Biochemist: What surface does this minibinder cover on its target, a HIT family protein from candidate phyla bacteria?

Structural biologist: Its sheet lies along a target helix, and its tail reaches a largely hydrophobic patch nearby. All structures and binding effects here are computed rather than measured, and may be mistaken.

Biochemist: The target sequence is MNEPSIFTRIINGEISQHILYQDDQCFVILTHEPLTPGHCMVIPREEIDSLWDVSDDLYQHLTMIAKMMAHKMEEVYDYKRIGSIVEGFGVPHAHIHIFGLDKALNPTIVDHMAKEHPILSPEELQADADKLRIN

The starting binder is SETVEQVKERYRDDILIVVVHEGLVYVLVAIRQPDGSFLVILFTWDENDNLVEKRPPVRRLGLLGY

For the first step, describe binding with R to K at position 55, R to M at position 60 and G to H at position 62.

Structural biologist: It is predicted to be far weaker than the start, which remains the working design. Binder R55 forms a salt bridge with target D111, while R60 pairs with target E33 and hydrogen-bonds to the backbone of H112 and M113. Methionine can replace neither of R60's polar roles, but the variant has no reliable pose to confirm that explanation.

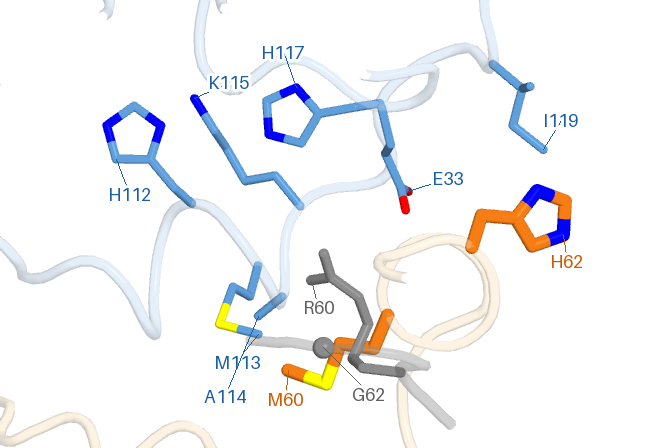
R to M at position 60 and G to H at position 62 near target E33, H112 and M113, with old side chains gray, new ones orange and target residues blue. Dashes in these pictures mark polar contacts in a single prediction; some don't hold up in repeat predictions, and the text doesn't count them.

Biochemist: Is binding worse with L to V at position 28 and R to N at position 55?

Structural biologist: Yes, it is predicted to be worse. Binder L28, on the second strand, rests against target V110 and M113. Valine is shorter, and asparagine lacks the charge to pair with target D111. Either could matter; the new contacts are uncertain.

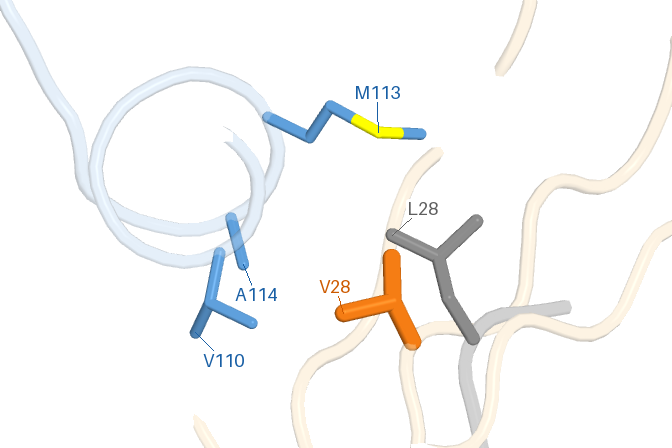
L to V at position 28, beside target V110, M113 and A114.

Biochemist: True or false: H to R at position 21, Y to F at position 26 and R to M at position 55 weaken binding.

Structural biologist: True, as modelled. Binder H21 and Y26 both lean on target P107. The changes remove one ring there and the charge facing target D111, but no dependable pose emerges.

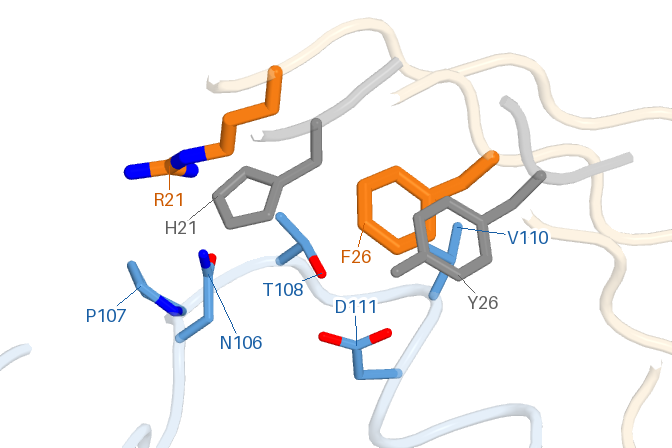
Y to F at position 26 and H to R at position 21, near target N106 and P107.

Biochemist: Is binding gained or reduced with Y to K at position 26, L to I at position 28 and R to A at position 60?

Structural biologist: Reduced, in the prediction. The ring against target P107 goes, the side chain against V110 changes shape, and alanine cannot reach E33. With the placement unresolved, I cannot separate these effects.

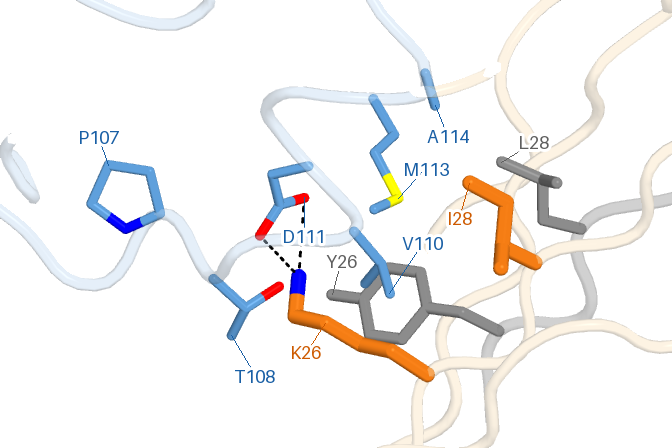
L to I at position 28 and Y to K at position 26, near target P107, V110 and M113.

Biochemist: Describe binding with V to T at position 19, H to Y at position 21 and V to T at position 25.

Structural biologist: It is predicted to be tighter, so this becomes the working design. On the binder's first strand, T19 gives up valine's contact with target P107 but hydrogen-bonds to N106. Y21 covers target A104 and N106 as well as P107. Both plausibly help, while position 25 has no lasting contact either way.

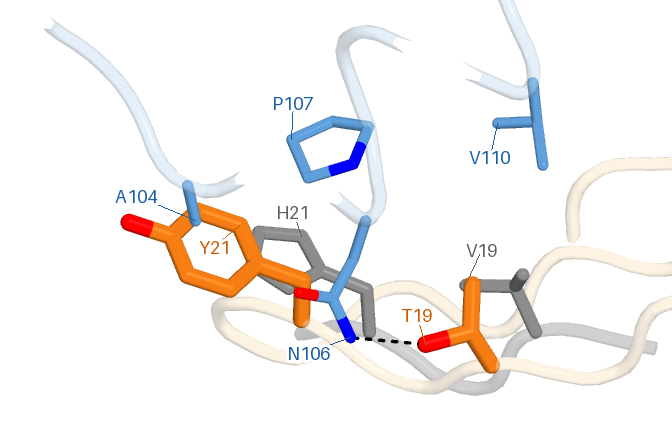
H to Y at position 21 and V to T at position 19, beside target A104, N106 and P107.

Biochemist: Is binding worse with F to Y at position 43 and L to K at position 61?

Structural biologist: No, it is predicted to be better, and both changes carry forward. Binder L61 only grazes target G90, and neither new residue keeps a steady hold on the target, so the contacts leave this gain unexplained.

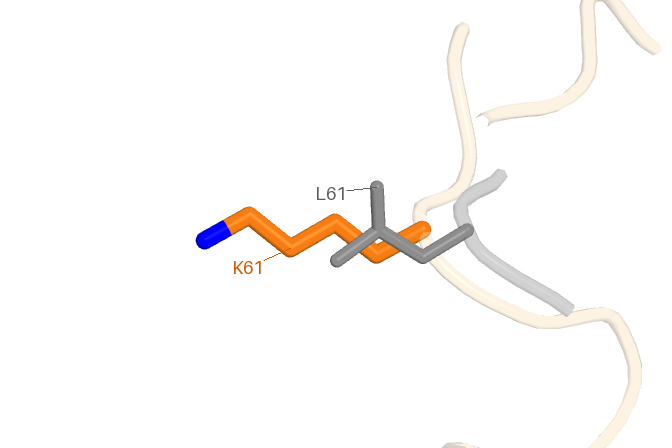
L to K at position 61, with no target residue close enough to draw.

Biochemist: True or false: I to W at position 15 and V to Y at position 20 weaken binding.

Structural biologist: True, the predicted loss is large. Binder I15 sits against target F89, a contact the bulkier tryptophan fails to keep, and Y20 finds no stable partner. Binder T19 also loses its hydrogen bond to target N106. A new salt bridge from binder K54 to target D111 apparently cannot compensate.

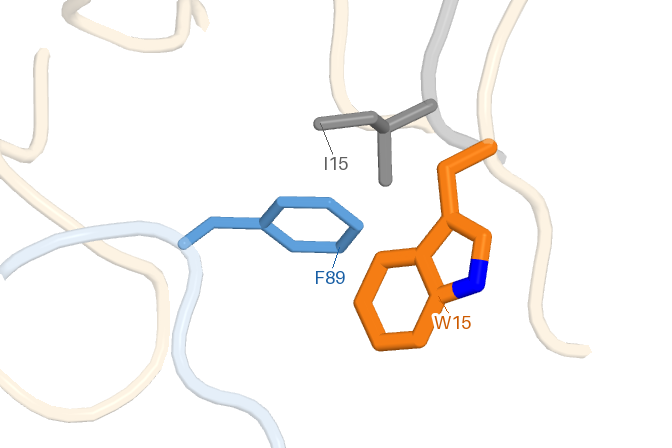
I to W at position 15, with target F89.

Biochemist: Is binding gained or reduced with V to L at position 20, R to H at position 55 and V to E at position 58?

Structural biologist: Greatly reduced, by prediction. Binder H55 reaches the backbone of target A114 but loses the D111 salt bridge. E58 replaces packing against target A114 and K115 with a negative charge near E116, probably repulsive. Binder R60 also lets go of target E33, while position 20 stays marginal.

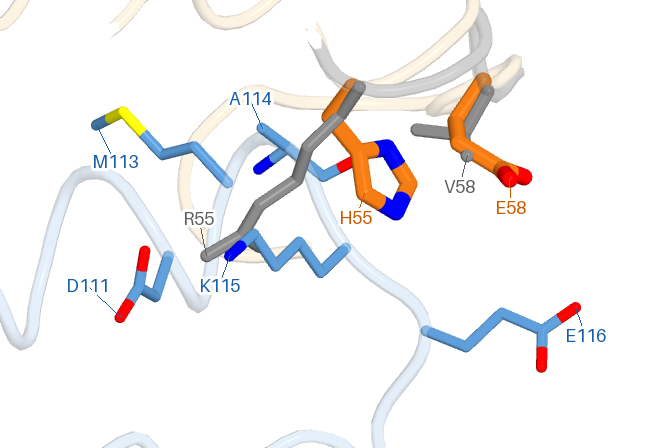
R to H at position 55 and V to E at position 58, near target D111, K115 and E116.

Biochemist: Describe binding with Y to I at position 21, R to M at position 60 and L to Y at position 64.

Structural biologist: It is expected to be much weaker, with no trustworthy pose. Binder L64 nestles against target H97 and I109, where tyrosine may be too large. The ring at position 21 and R60's polar network disappear too.

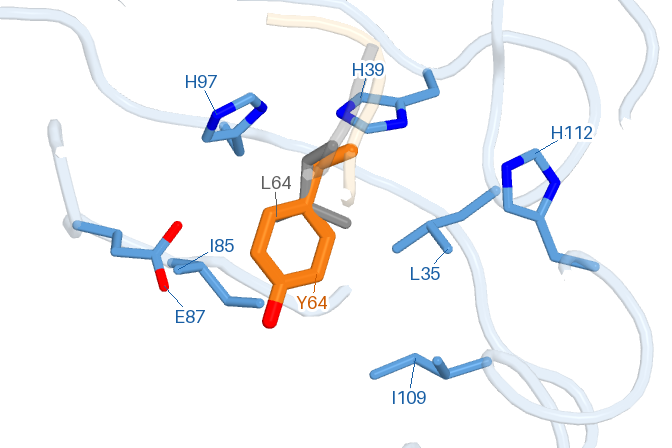
L to Y at position 64, among target I85, H97 and I109.

Biochemist: Is binding worse with V to A at position 4, V to R at position 20 and Y to F at position 21?

Structural biologist: No, it is predicted to improve, giving a new working design. Binder F21 keeps target A104 and P107 but drops N106, suggesting the tyrosine hydroxyl is dispensable. R20, like valine, only brushes target N106, and helical position 4 stays off the interface. The contacts don't reveal which change helps.

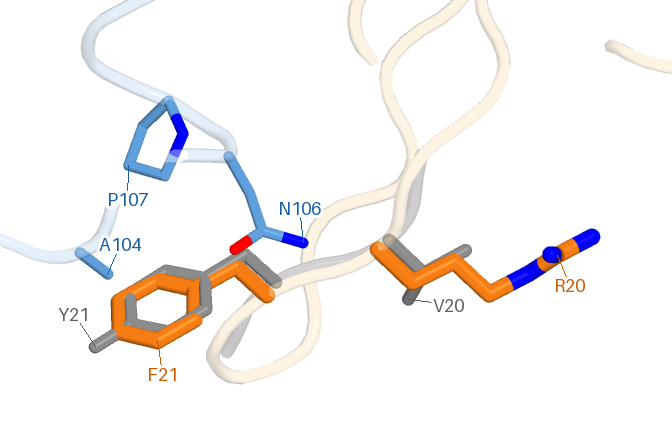
Y to F at position 21 and V to R at position 20, near target A104, N106 and P107.

Biochemist: True or false: F to L at position 21, R to S at position 32 and R to L at position 60 weaken binding.

Structural biologist: True, and sharply, in the prediction. Binder R32 hydrogen-bonds to the backbone of target F89, probably beyond serine's reach. Leucine offers neither F21's flat face nor R60's charge. The variant's own pose is uncertain.

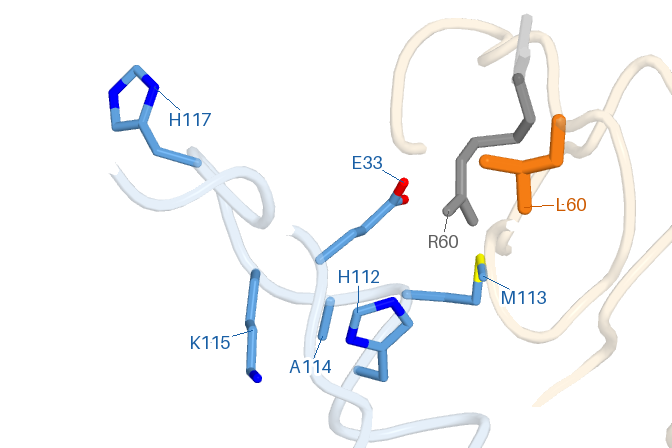
R to L at position 60, near target E33, H112, M113 and K115.

Biochemist: Is binding gained or reduced with R to Q at position 20, F to L at position 21 and L to Y at position 28?

Structural biologist: Predicted binding is heavily reduced. Tyrosine may crowd target V110 and M113, where leucine fits, but the ring over target P107 also goes, and there is no credible pose to inspect.

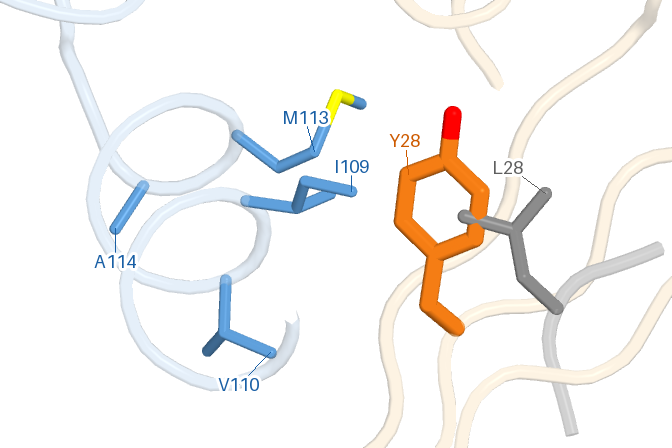
L to Y at position 28, beside target V110 and M113.

Biochemist: Describe binding with I to V at position 15, L to I at position 42 and Y to T at position 66.

Structural biologist: It is modelled as far weaker, without a settled pose. The binder's terminal Y66 contacts target I6, F7, T31, H32, M41 and V91, a pocket threonine probably cannot fill. The other changes may also disturb packing, on target F89 for position 15 and on V110 and A114 for position 42.

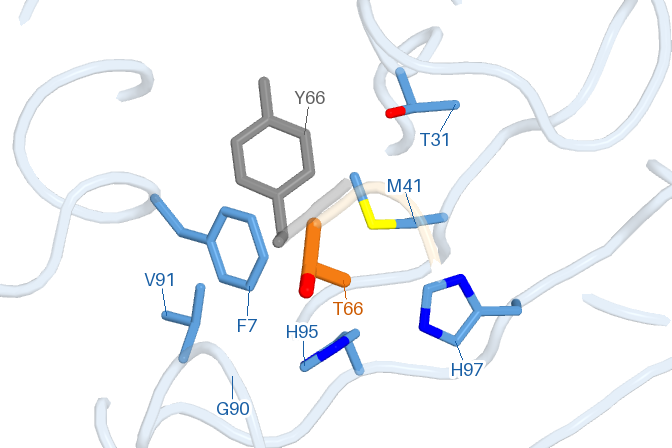
Y to T at position 66, among target F7, T31, M41 and V91.

Biochemist: Is binding worse with R to T at position 20 and Y to E at position 26?

Structural biologist: Yes, far worse in the prediction. Binder E26 hydrogen-bonds to target T108 and still touches V110, but loses tyrosine's contact with P107. T20 has no steady partner, and binder T19 parts from target N106. I infer that the new polar contact is a poor trade.

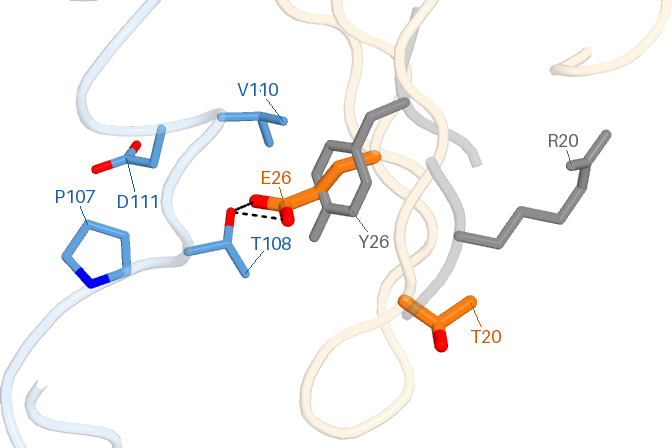
Y to E at position 26 and R to T at position 20, near target P107, T108 and V110.

Biochemist: True or false: F to L at position 21, L to R at position 63 and L to F at position 64 weaken binding.

Structural biologist: True, the computed drop is large. Binder L63 touches target F89 and M113, a greasy setting for a charge, and phenylalanine may overfill L64's place against target I85, H97 and I109. No pose is firm enough to check, and F21 is lost too.

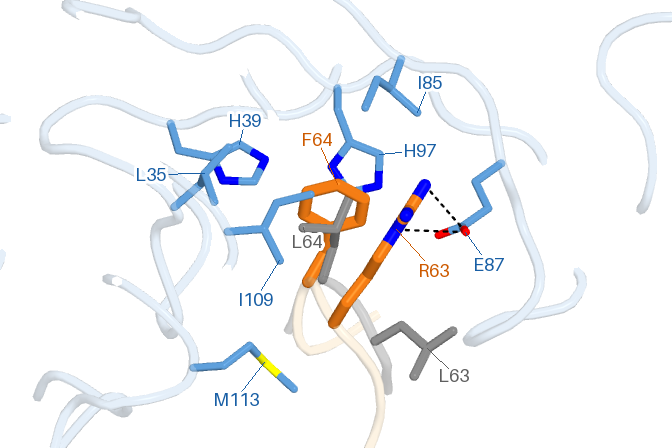
L to F at position 64 and L to R at position 63, near target I85, H97, I109 and M113.

Biochemist: Is binding gained or reduced with F to L at position 21, L to F at position 28 and G to A at position 65?

Structural biologist: Much reduced, as predicted without a reliable pose. Binder G65's backbone hydrogen-bonds to target H32, perhaps in a shape alanine resists, and F28 adds bulk against the target helix. Leucine at position 21 keeps accompanying large losses, though never alone.

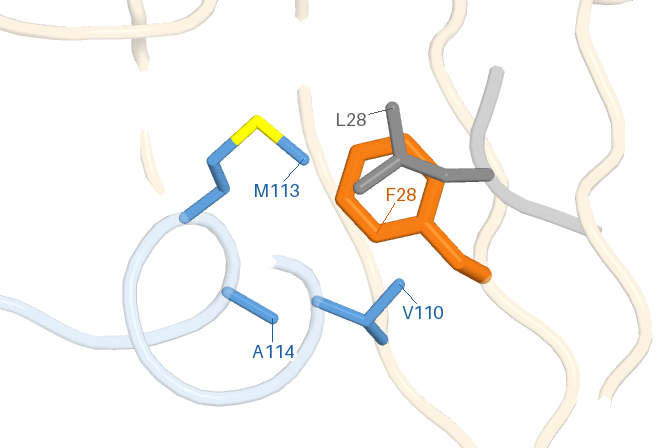
L to F at position 28, beside target V110, M113 and A114.

Biochemist: Describe binding with R to V at position 20, F to H at position 21 and V to I at position 52.

Structural biologist: It is predicted to be weaker. Binder H21 retains target P107 but loses A104, so the smaller, more polar ring may cover this spot less well. Positions 20 and 52 make little or no contact, before or after.

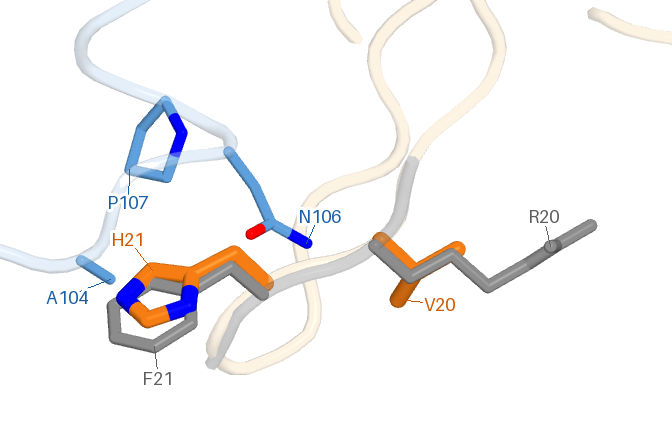
F to H at position 21 and R to V at position 20, near target A104, N106 and P107.

Biochemist: Is binding worse with T to V at position 19, F to Y at position 21 and F to Y at position 38?

Structural biologist: Yes, it is predicted to be much worse. Binder V19 cannot hydrogen-bond to target N106. Y38 scarcely reaches target F89, which phenylalanine packs against, and binder I15 and R32 lose F89 too. Y21 keeps the same partners, so I suspect the other two changes.

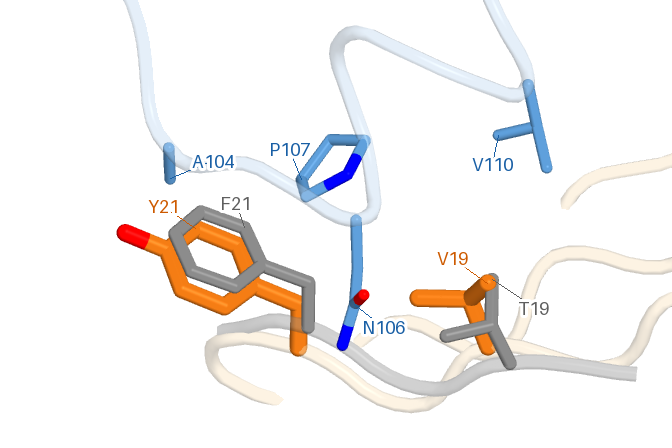
F to Y at position 21 and T to V at position 19, near target A104, N106 and P107.

Biochemist: Which design comes out best overall?

Structural biologist: The working design from step ten, which also carries the changes from steps five and six. It has a confidently modelled interface and is predicted to bind far better than the start.

Its sequence is SETAEQVKERYRDDILIVTRFEGLTYVLVAIRQPDGSFLVILYTWDENDNLVEKRPPVRRKGLLGY

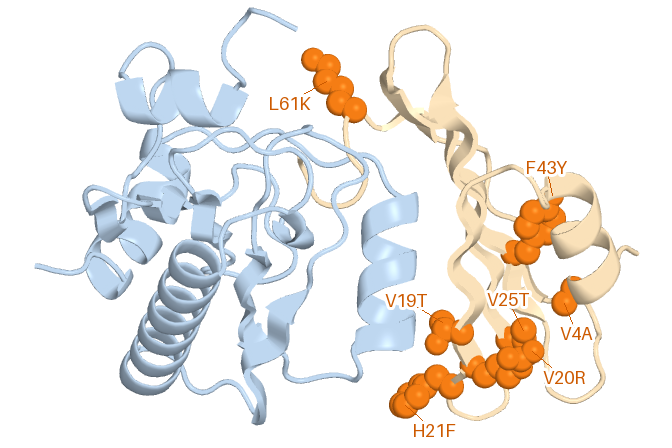
The final complex, with the target pale blue, the binder pale orange and side chains that differ from the start as orange spheres.

Biochemist: So what does this target want from a binder?

Structural biologist: The predictions favor a hydrophobic face along its helix, with polar anchors at the edges. That means binder F21 and Y26 over target P107, L28 against V110 and M113, and T19 hydrogen-bonding to N106. Binder I15 and F38 hold target F89, while L63, L64 and Y66 seat the tail. Arginines at binder positions 55 and 60 pair with target D111 and E33, and another at 32 reaches F89's backbone.

Because the changes come in groups, individual preferences remain inferences. Still, the predictions argue against replacing those arginines, shrinking Y66, adding bulk at binder positions 15, 28 or 64, removing the ring at 21, or placing acids at 26 or 58.